Here is the target, the sulfur carrier protein ThiS: MNVTINGATRDVPEDLTVQKLVEHLGLGGGPVAVEINREIVPRAEHPTRKVAGGDVIEIVHFVGGG

And here is the antibody Fv we start from: VH: QVQLVQSGAEVKKPGSSVKVSCKASGGSVSSLVISWVRQAPGQGLEWMGWIFPAIDAANYAQKFQGRVIITADESSNTAYMELNSLKSEDTAVYYCAKTRYDKIPGHPTRPVLVIEIWGQGTMVTVSS VL: DIVLTQTPLSLPVSLGDQASISCRSSQSLSEIYGKDFVHWYLQKPGQSPKLLIYKGSNRYSGVPDRFSGSGSGTDFTLKISRVEAEDLGVYFCSQNDENLRHTFGAGTKLELK

Predicted starting complex, target first:
């Protein structure tokens, strides 16, 4: 299915959760902010929230020290 | 537009703790990055940390690691900064601030954090 | 930690003067995007800081076009083309690093001669 990720069109597997999309992109280390269609997807919803064709997705990797 | 209103001035003894509140309006605290910055009298600005509740992330300046706890409560739409083991040099105005994250062209997953909208400040005085 | 050194610490001016404030980082913030990590604030007496310039050169909403920011490498500059009375106060530069930690310069007080 086709989605837009950070302004670029990508073809990704069908039936992905947000968590699996983040893993597919190699961003699974550390906190990630994910917006779908301009709305933040809370981290607690990443394992269950499905990605749909035509979604506009923004992903930002918050790497924290501490 | 998001507005941040902080709790009132406090006077504390050395060795005690302080917890400053930062109530958001015009937006949900859980969807914001909230930074905490302090300013000692006549001095410059010193970043303490930030929280991003929606993704369960926080970051602290190394100087405050182990002494500062930054939290948020969605039900009251309020962020908190707690500073423990207070010393006289902790006397300062403490600000909360809405922080925006932007992206850098060519590095689309890398954030730049911009401290955007500041609360009114909370004076904390530590004296014996 | 990255140290930001502001010069001058005090800048006496007359109204209508041009003003220039320097901010230098102790190390490069990014080889290509260094200015994108630099931001400028104005704090007027008795007030909270207010954002003026973000990501090196972008004016925040409501900031007059007499303010401009520039820089590269380790050297960053805020310019005011014609100082007005409302511009008086303390200017801070700030940066965030790749670990999303912030530091501030010590401030530059813009004041009347």
């Amino acid at each position: 299915m086709n989605v837009t990720i950070n302004g670029a069109t990508r073809d990704v597997p069908e039936d992905l959760t947000v968590q699996k999309l983040v893993e597919h992109l190699g961003l699974g280390g550390g906190p990630v902010a994910v917006e779908i269609n301009r709305e933040i997807v809370p981290r607690a919803e990443h394992p269950t929230r499905k990605v749909a064709g035509g979604d506009v997705i923004e992903i930002v990797h918050f790497v924290g020290g501490g | 537009q998001v507005q941040l209103v902080q709790s009132g001035a406090e006077v504390k003894k050395p060795g005690s703790s302080v917890k400053v509140s930062c109530k958001a309006s015009g937006g949900s605290v859980s969807s914001l990055v909230i930074s905490w910055v302090r300013q000692a009298p006549g001095q410059g600005l010193e970043w303490m940390g930030w929280i991003f509740p929606a993704i369960d992330a926080a970051n602290y300046a190394q100087k405050f690691q182990g002494r500062v706890i930054i939290t948020a409560d969605e039900s009251s739409n309020t962020a908190y900064m707690e500073l423990n083991s207070l010393k006289s040099e902790d006397t300062a105005v403490y600000y909360c601030a809405k922080t925006r994250y932007d992206k850098i062209p060519g590095h689309p997953t890398r954030p730049v954090l911009v401290i955007e909208i500041w609360g009114q400040g909370t004076m904390v005085t530590v004296s014996s | 930690d990255i140290v930001l050194t502001q010069t001058p610490l005090s800048l006496p001016v007359s109204l209508g003067d041009q003003a220039s404030i320097s901010c230098r980082s102790s190390q490069s913030l990014s080889e290509i995007y260094g200015k994108d990590f630099v931001h400028w604030y104005l704090q007027k007496p008795g007030q909270s800081p207010k954002l003026l310039i973000y990501k090196g050169s972008n004016r925040y909403s409501g900031v007059p076009d007499r303010f401009s920011g520039s820089g590269s490498g380790t050297d960053f500059t805020l310019k005011i083309s014609r100082v007005e009375a409302e511009d008086l106060g303390v200017y801070f530069c700030s940066q965030n690093d790749e670990n999303l930690r912030h530091t501030f310069g010590a401030g530059t007080k813009l004041e009347l001669k």

The site runs across the target's strands, where Ala33 and Val60 lie near the acidic Glu35 and Glu58. It extends to nearby loops, the helix residue Arg43, and the tail beginning at Phe62. Our antibody approaches mainly through VH CDR-H2 and CDR-H3, with VL CDR-L3 beside the tail.

Antibody residues are marked VH or VL and numbered sequentially along each chain. Every structure and every change in binding here is computed, not measured.

## Candidate 1

We begin with leucine in place of VH Ala54, aspartate in place of VH Ile55, and aspartate in place of VL Asn99. Set against the starting design, the predicted affinity comes out far behind.

No reliable complex emerges, so we reason from the old contacts. VH Ala54 hydrogen-bonds to the target's Arg43 backbone, and VL Asn99 only grazes the tail. VH Ile55 rests against the target's Val32, Ala33 and Phe62. A charge on that greasy patch is my main suspect, though three things change at once.

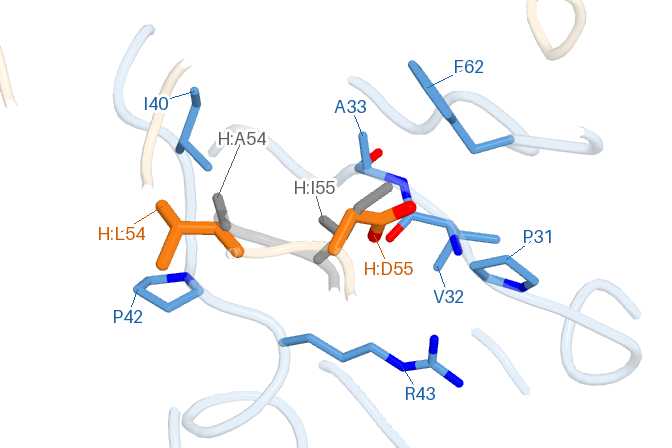
Aspartate at VH 55 and leucine at VH 54 near the target's Val32, Ala33, Arg43 and Phe62, with old side chains gray, new ones orange and target residues blue. Each close-up shows one of several predicted models, with close polar atoms joined by dashes; only those that persist from model to model count as bonds in the text.

## Candidate 2

Now take valine in place of VL Leu100. What this does, basically, is leave predicted binding as it was.

The leucine leans on the target's Phe62, while the shorter valine meets Val63 instead. One hydrophobic contact seems to pay for the other, and we keep the starting design.

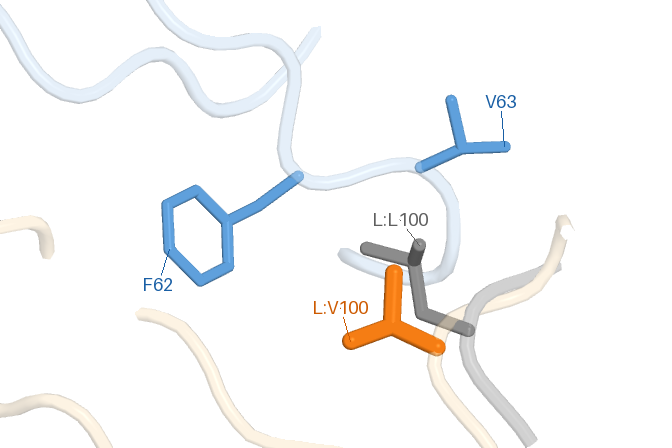
Valine in place of VL Leu100, beside the target's Phe62 and Val63.

## Candidate 3

Here we have phenylalanine in place of VH Ser31, methionine in place of VH Ile55, and histidine in place of VH Tyr101. Following these mutations, the antibody is expected to bind far less tightly.

The new arrangement is uncertain. VH Ser31 only brushes the target's Ile40, but look at VH Tyr101: its ring covers the target's Ala33, Val60 and Phe62, and it hydrogen-bonds to Glu35. A smaller, more polar histidine may struggle to do both jobs, although either other mutation could contribute.

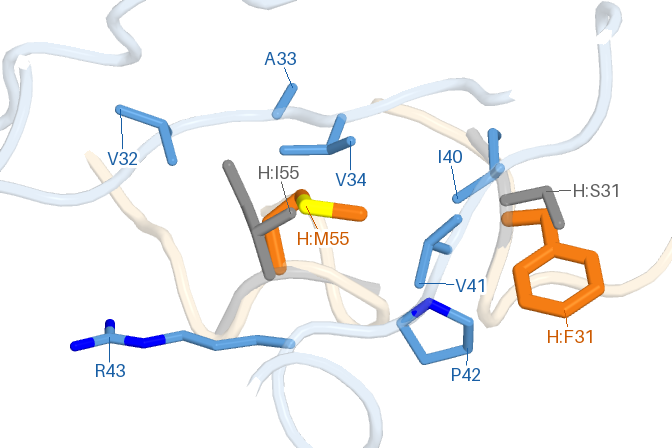
Methionine at VH 55 and phenylalanine at VH 31, with the target's Val32, Ala33, Ile40 and Arg43.

## Candidate 4

Next is tyrosine in place of VH Thr109. Its predicted affinity, set against the starting design, comes out ahead.

The threonine touches the target's Leu27 and makes a backbone-to-backbone hydrogen bond with His61. Tyrosine keeps both, reaches Asn6 and Ile59, and adds a hydrogen bond to Arg10. A long ring with a polar tip plausibly suits this spot, where hydrophobic and polar groups sit together.

Elsewhere, VH Lys103 replaces VH Pro108 against the target's Asn6, VH Phe52 picks up Ile40, and VH Ile55 picks up Pro31. This becomes the working design.

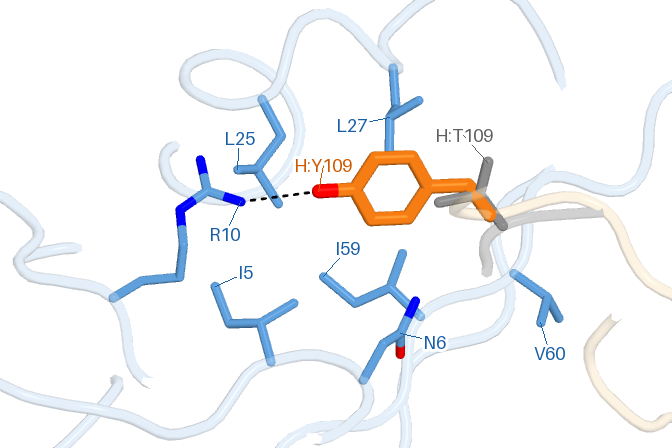
Tyrosine in place of VH Thr109, among the target's Asn6, Arg10, Leu27 and Ile59.

## Candidate 5

What does threonine in place of VL Asn99 do? Basically, it leaves predicted binding where the working design has it.

Asparagine skims the target's Val63, Gly64 and Gly65, and threonine skims just the glycines. VH Phe52 also slips off the target's Ile40. Neither small polar residue has much grip on the tail here, which may explain the tie. The asparagine stays.

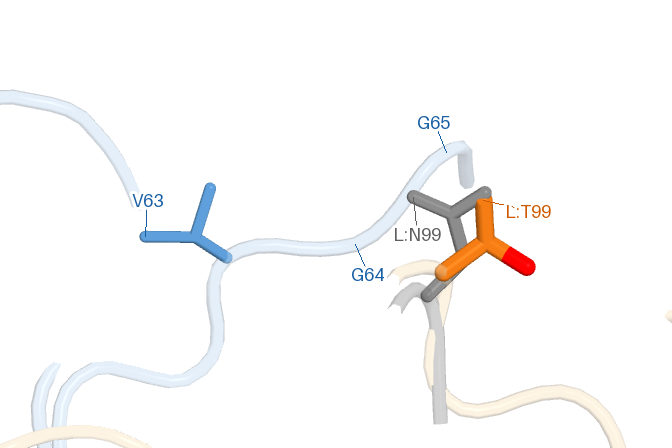
Threonine in place of VL Asn99, alongside the target's Val63, Gly64 and Gly65.

## Candidate 6

With asparagine in place of VH Leu113, the antibody is predicted to bind less tightly than the working design.

Leucine sits against the target's Phe62, whereas asparagine hardly reaches it. The two are similar in size, but an amide is a poorer hydrophobic partner for that ring, which probably accounts for the loss. We keep the leucine.

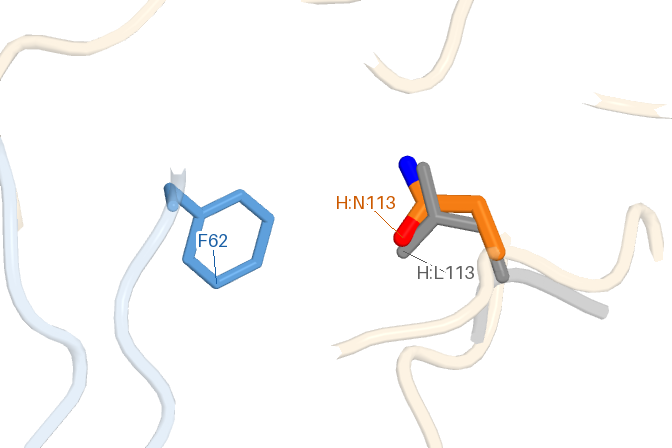
Asparagine in place of VH Leu113, next to the target's Phe62.

## Candidate 7

This one has threonine in place of VH Ile55, methionine in place of VH Ala57, and lysine in place of VH Tyr109. Its computed affinity comes out far behind the working design's.

We get no trustworthy placement. Threonine brings a hydroxyl to the hydrophobic patch, and methionine adds bulk where alanine already meets the target's Pro31. Lysine gives up the ring and could put a positive charge near the target's Arg10. Any of these might hurt.

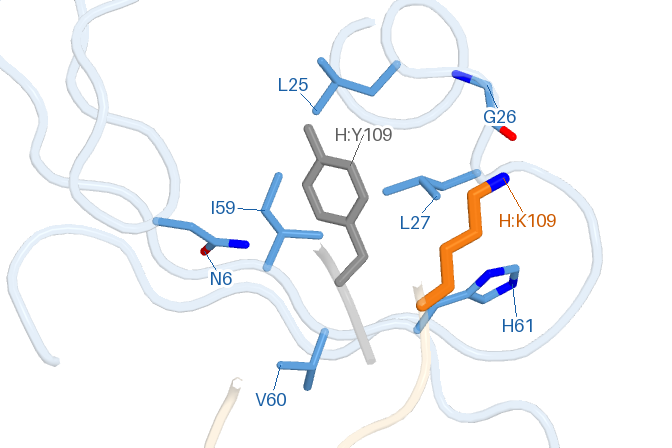
Lysine in place of VH Tyr109, laid onto the earlier design's pose, near the target's Asn6, Leu27, Ile59 and His61.

## Candidate 8

Consider arginine in place of VH Asn59, glutamate in place of VH Tyr101, and asparagine in place of VH Arg110. What they do, basically, is sharply reduce predicted binding.

The complex is poorly defined. Beforehand, VH Asn59 has no stable contact and VH Arg110 just brushes the target's Val63. So I suspect the glutamate, which removes a ring and could bring acid against the target's Glu35, though it isn't tested alone.

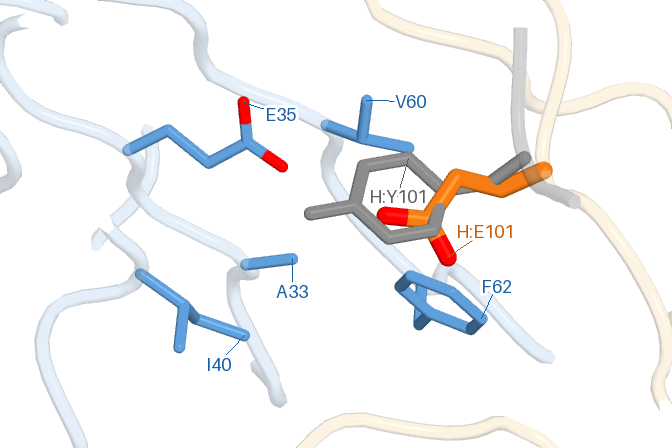
Glutamate in place of VH Tyr101, with the target's Ala33, Glu35, Val60 and Phe62.

## Candidate 9

Now we have tryptophan in place of VH Phe52, histidine in place of VH Pro111, and leucine in place of VL Arg101. Following these, the antibody is expected to hold the target far less tightly.

No dependable structure results. VH Phe52 nestles among the target's Ala33, Ile40 and Phe62, where tryptophan may be too large. VH Pro111 lies against the target's Val60 and His61, and replacing it could also loosen the loop. VL Arg101 has no lasting contact. We can't apportion the loss.

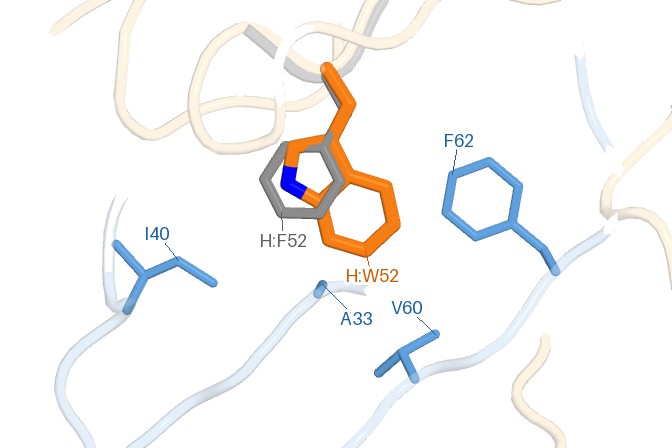
Tryptophan in place of VH Phe52, among the target's Ala33, Ile40, Val60 and Phe62.

## Candidate 10

Take asparagine in place of VH Ser31, glutamate in place of VH Asp56, and phenylalanine in place of VL Leu100. Set against the working design, the predicted affinity comes out ahead.

Each side chain is larger than before. The VH asparagine settles against the target's Ile40, and the VH glutamate against Arg43, where their predecessors only grazed. The VL phenylalanine keeps the target's Phe62 and adds Val63 and Gly64. VH Pro111 now meets Phe62 too.

Fuller contact around the rim is a reasonable explanation, but no single mutation can claim the credit. All three enter the working design.

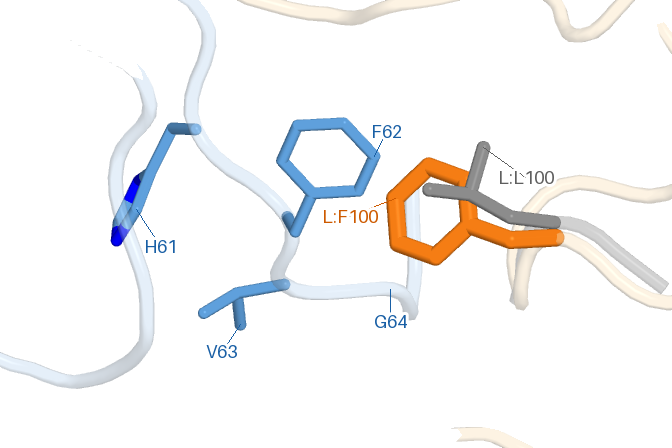
Phenylalanine in place of VL Leu100, against the target's Phe62, Val63 and Gly64.

## Candidate 11

Here are arginine in place of VH Ala54, arginine in place of VH Tyr101, and phenylalanine in place of VH Tyr109. Their effect, basically, is to cut predicted binding severely.

Lacking a credible complex, we can only infer why. Arginine at VH 54 could repel the target's Arg43. At VH 101 it might pair with the target's Glu35, but sacrifices the ring. And phenylalanine at VH 109 has no hydroxyl to offer the target's Arg10.

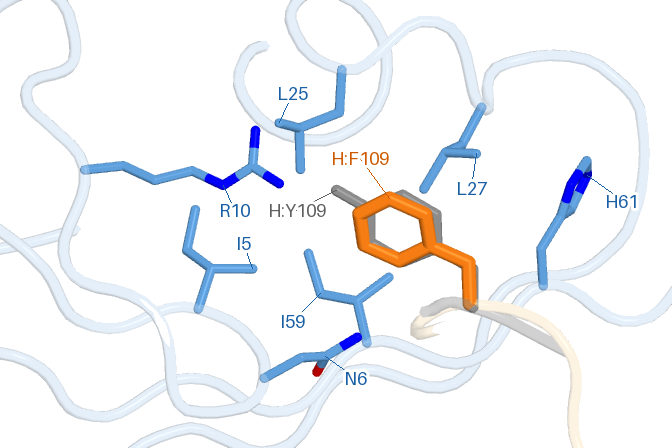
Phenylalanine in place of VH Tyr109, near the target's Arg10, Leu27, Ile59 and His61.

## Candidate 12

Following a single mutation, valine in place of VH Ile55, the antibody is predicted to bind about as tightly as the working design.

Valine retains the target's Pro31, Val32 and Ala33 and lets go of Phe62. A branched hydrocarbon over those first three residues appears to be enough. With nothing gained, isoleucine stays.

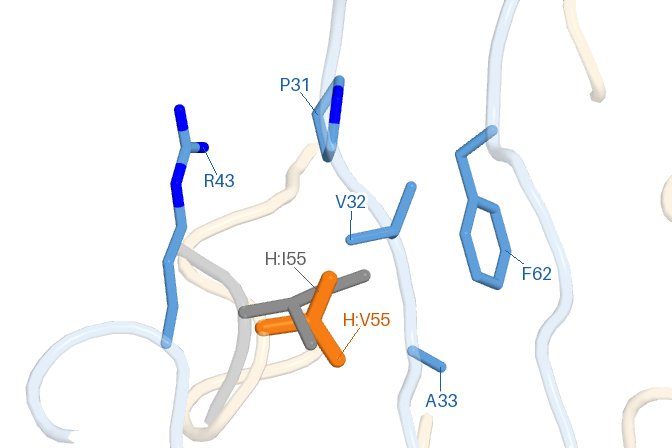
Valine in place of VH Ile55, with the target's Pro31, Val32, Ala33 and Phe62.

## Candidate 13

Next comes arginine in place of VH Phe52. Against the working design, its modelled affinity comes out far behind.

No convincing complex forms, and this time one mutation is responsible. The target's Ala33, Ile40 and Phe62 offer hydrophobic surface to a ring and little to a charge. Together with the tryptophan candidate, this suggests that both chemistry and fit may matter here.

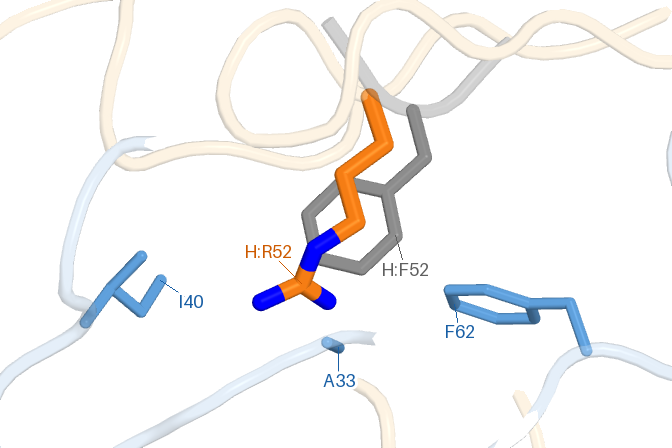
Arginine in place of VH Phe52, beside the target's Ala33, Ile40 and Phe62.

## Candidate 14

Now consider phenylalanine in place of VH Tyr101, asparagine in place of VH Arg110, and isoleucine in place of VH Leu113. What these do, basically, is greatly reduce predicted binding.

Two look conservative, yet the placement becomes unreliable. Phenylalanine cannot make the hydrogen bond to the target's Glu35, and isoleucine presents a different shape to Phe62. VH Arg110 only skims the target's Gly66, but might support its own loop. These contacts don't single out a cause.

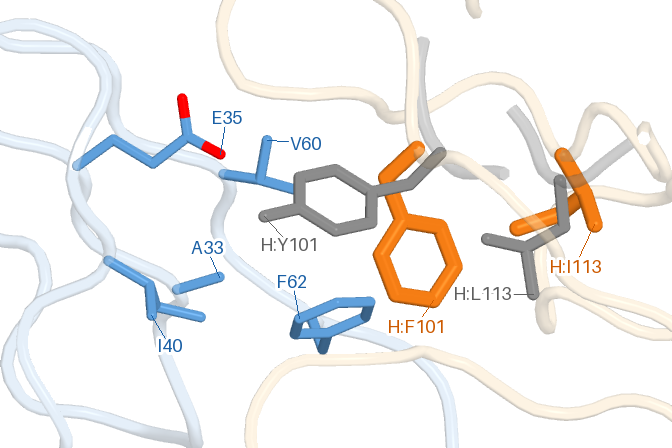
Phenylalanine at VH 101 and isoleucine at VH 113, with the target's Ala33, Glu35, Val60 and Phe62.

## Candidate 15

With lysine in place of VH Ile55, the antibody is expected to bind far less tightly than the working design.

We have no firm structure, but lysine would bring a charge onto the target's Pro31, Val32, Ala33 and Phe62, close to the positive Arg43. Valine is tolerated here, while the candidates carrying aspartate, threonine or methionine fall away, albeit with other mutations. The patch seems to prefer a compact, branched hydrocarbon.

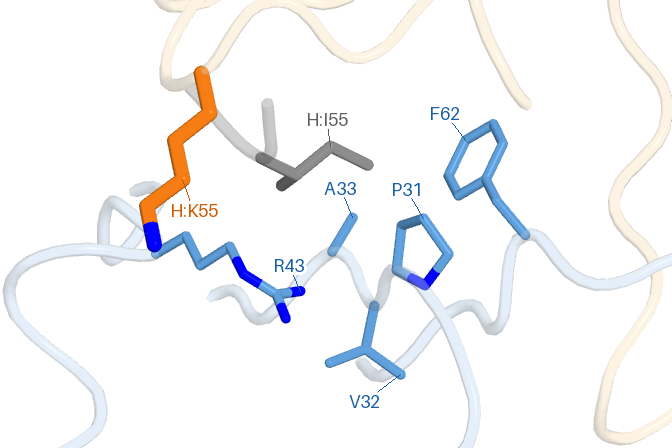
Lysine in place of VH Ile55, laid onto the earlier design's pose, near the target's Pro31, Val32, Ala33, Arg43 and Phe62.

## What the target asks for

The best design overall is candidate 10: VH: QVQLVQSGAEVKKPGSSVKVSCKASGGSVSNLVISWVRQAPGQGLEWMGWIFPAIEAANYAQKFQGRVIITADESSNTAYMELNSLKSEDTAVYYCAKTRYDKIPGHPYRPVLVIEIWGQGTMVTVSS VL: DIVLTQTPLSLPVSLGDQASISCRSSQSLSEIYGKDFVHWYLQKPGQSPKLLIYKGSNRYSGVPDRFSGSGSGTDFTLKISRVEAEDLGVYFCSQNDENFRHTFGAGTKLELK

It carries VH Asn31, VH Glu56, VH Tyr109 and VL Phe100. Its predicted binding is far better than the starting design's, with moderate confidence in the modelled interface.

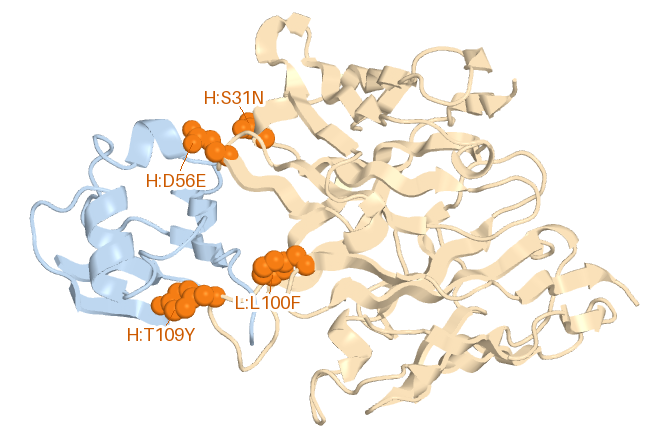
The whole final complex, with the target pale blue, the antibody pale orange, and side chains that differ from the start as orange spheres.

So what do the predictions favor? First, a hydrophobic cradle for the target's Phe62, built from VH Trp50, Phe52, Tyr101, Pro111 and Leu113, together with VL Phe100. Beside it, they favor isoleucine or valine at VH 55, covering the target's Pro31 through Ala33.

Second, they favor tyrosines where greasy surface meets a polar partner: VH 109 for the target's Leu27, Ile59 and Arg10, and VH 101 for its Ala33, Val60 and Glu35. The case for VH 101 is less direct, since it never changes alone. The best design also keeps the salt bridge from VH Lys103 to the target's Glu58, and backbone hydrogen bonds to the target's Arg43 and His61.

Third, at the rim, they favor the longer side chains at VH 31, VH 56 and VL 100, taken as a set. What they advise against is a positive charge at VH 52 or VH 55, a polar amide at VH 113, and changing several core contacts at once.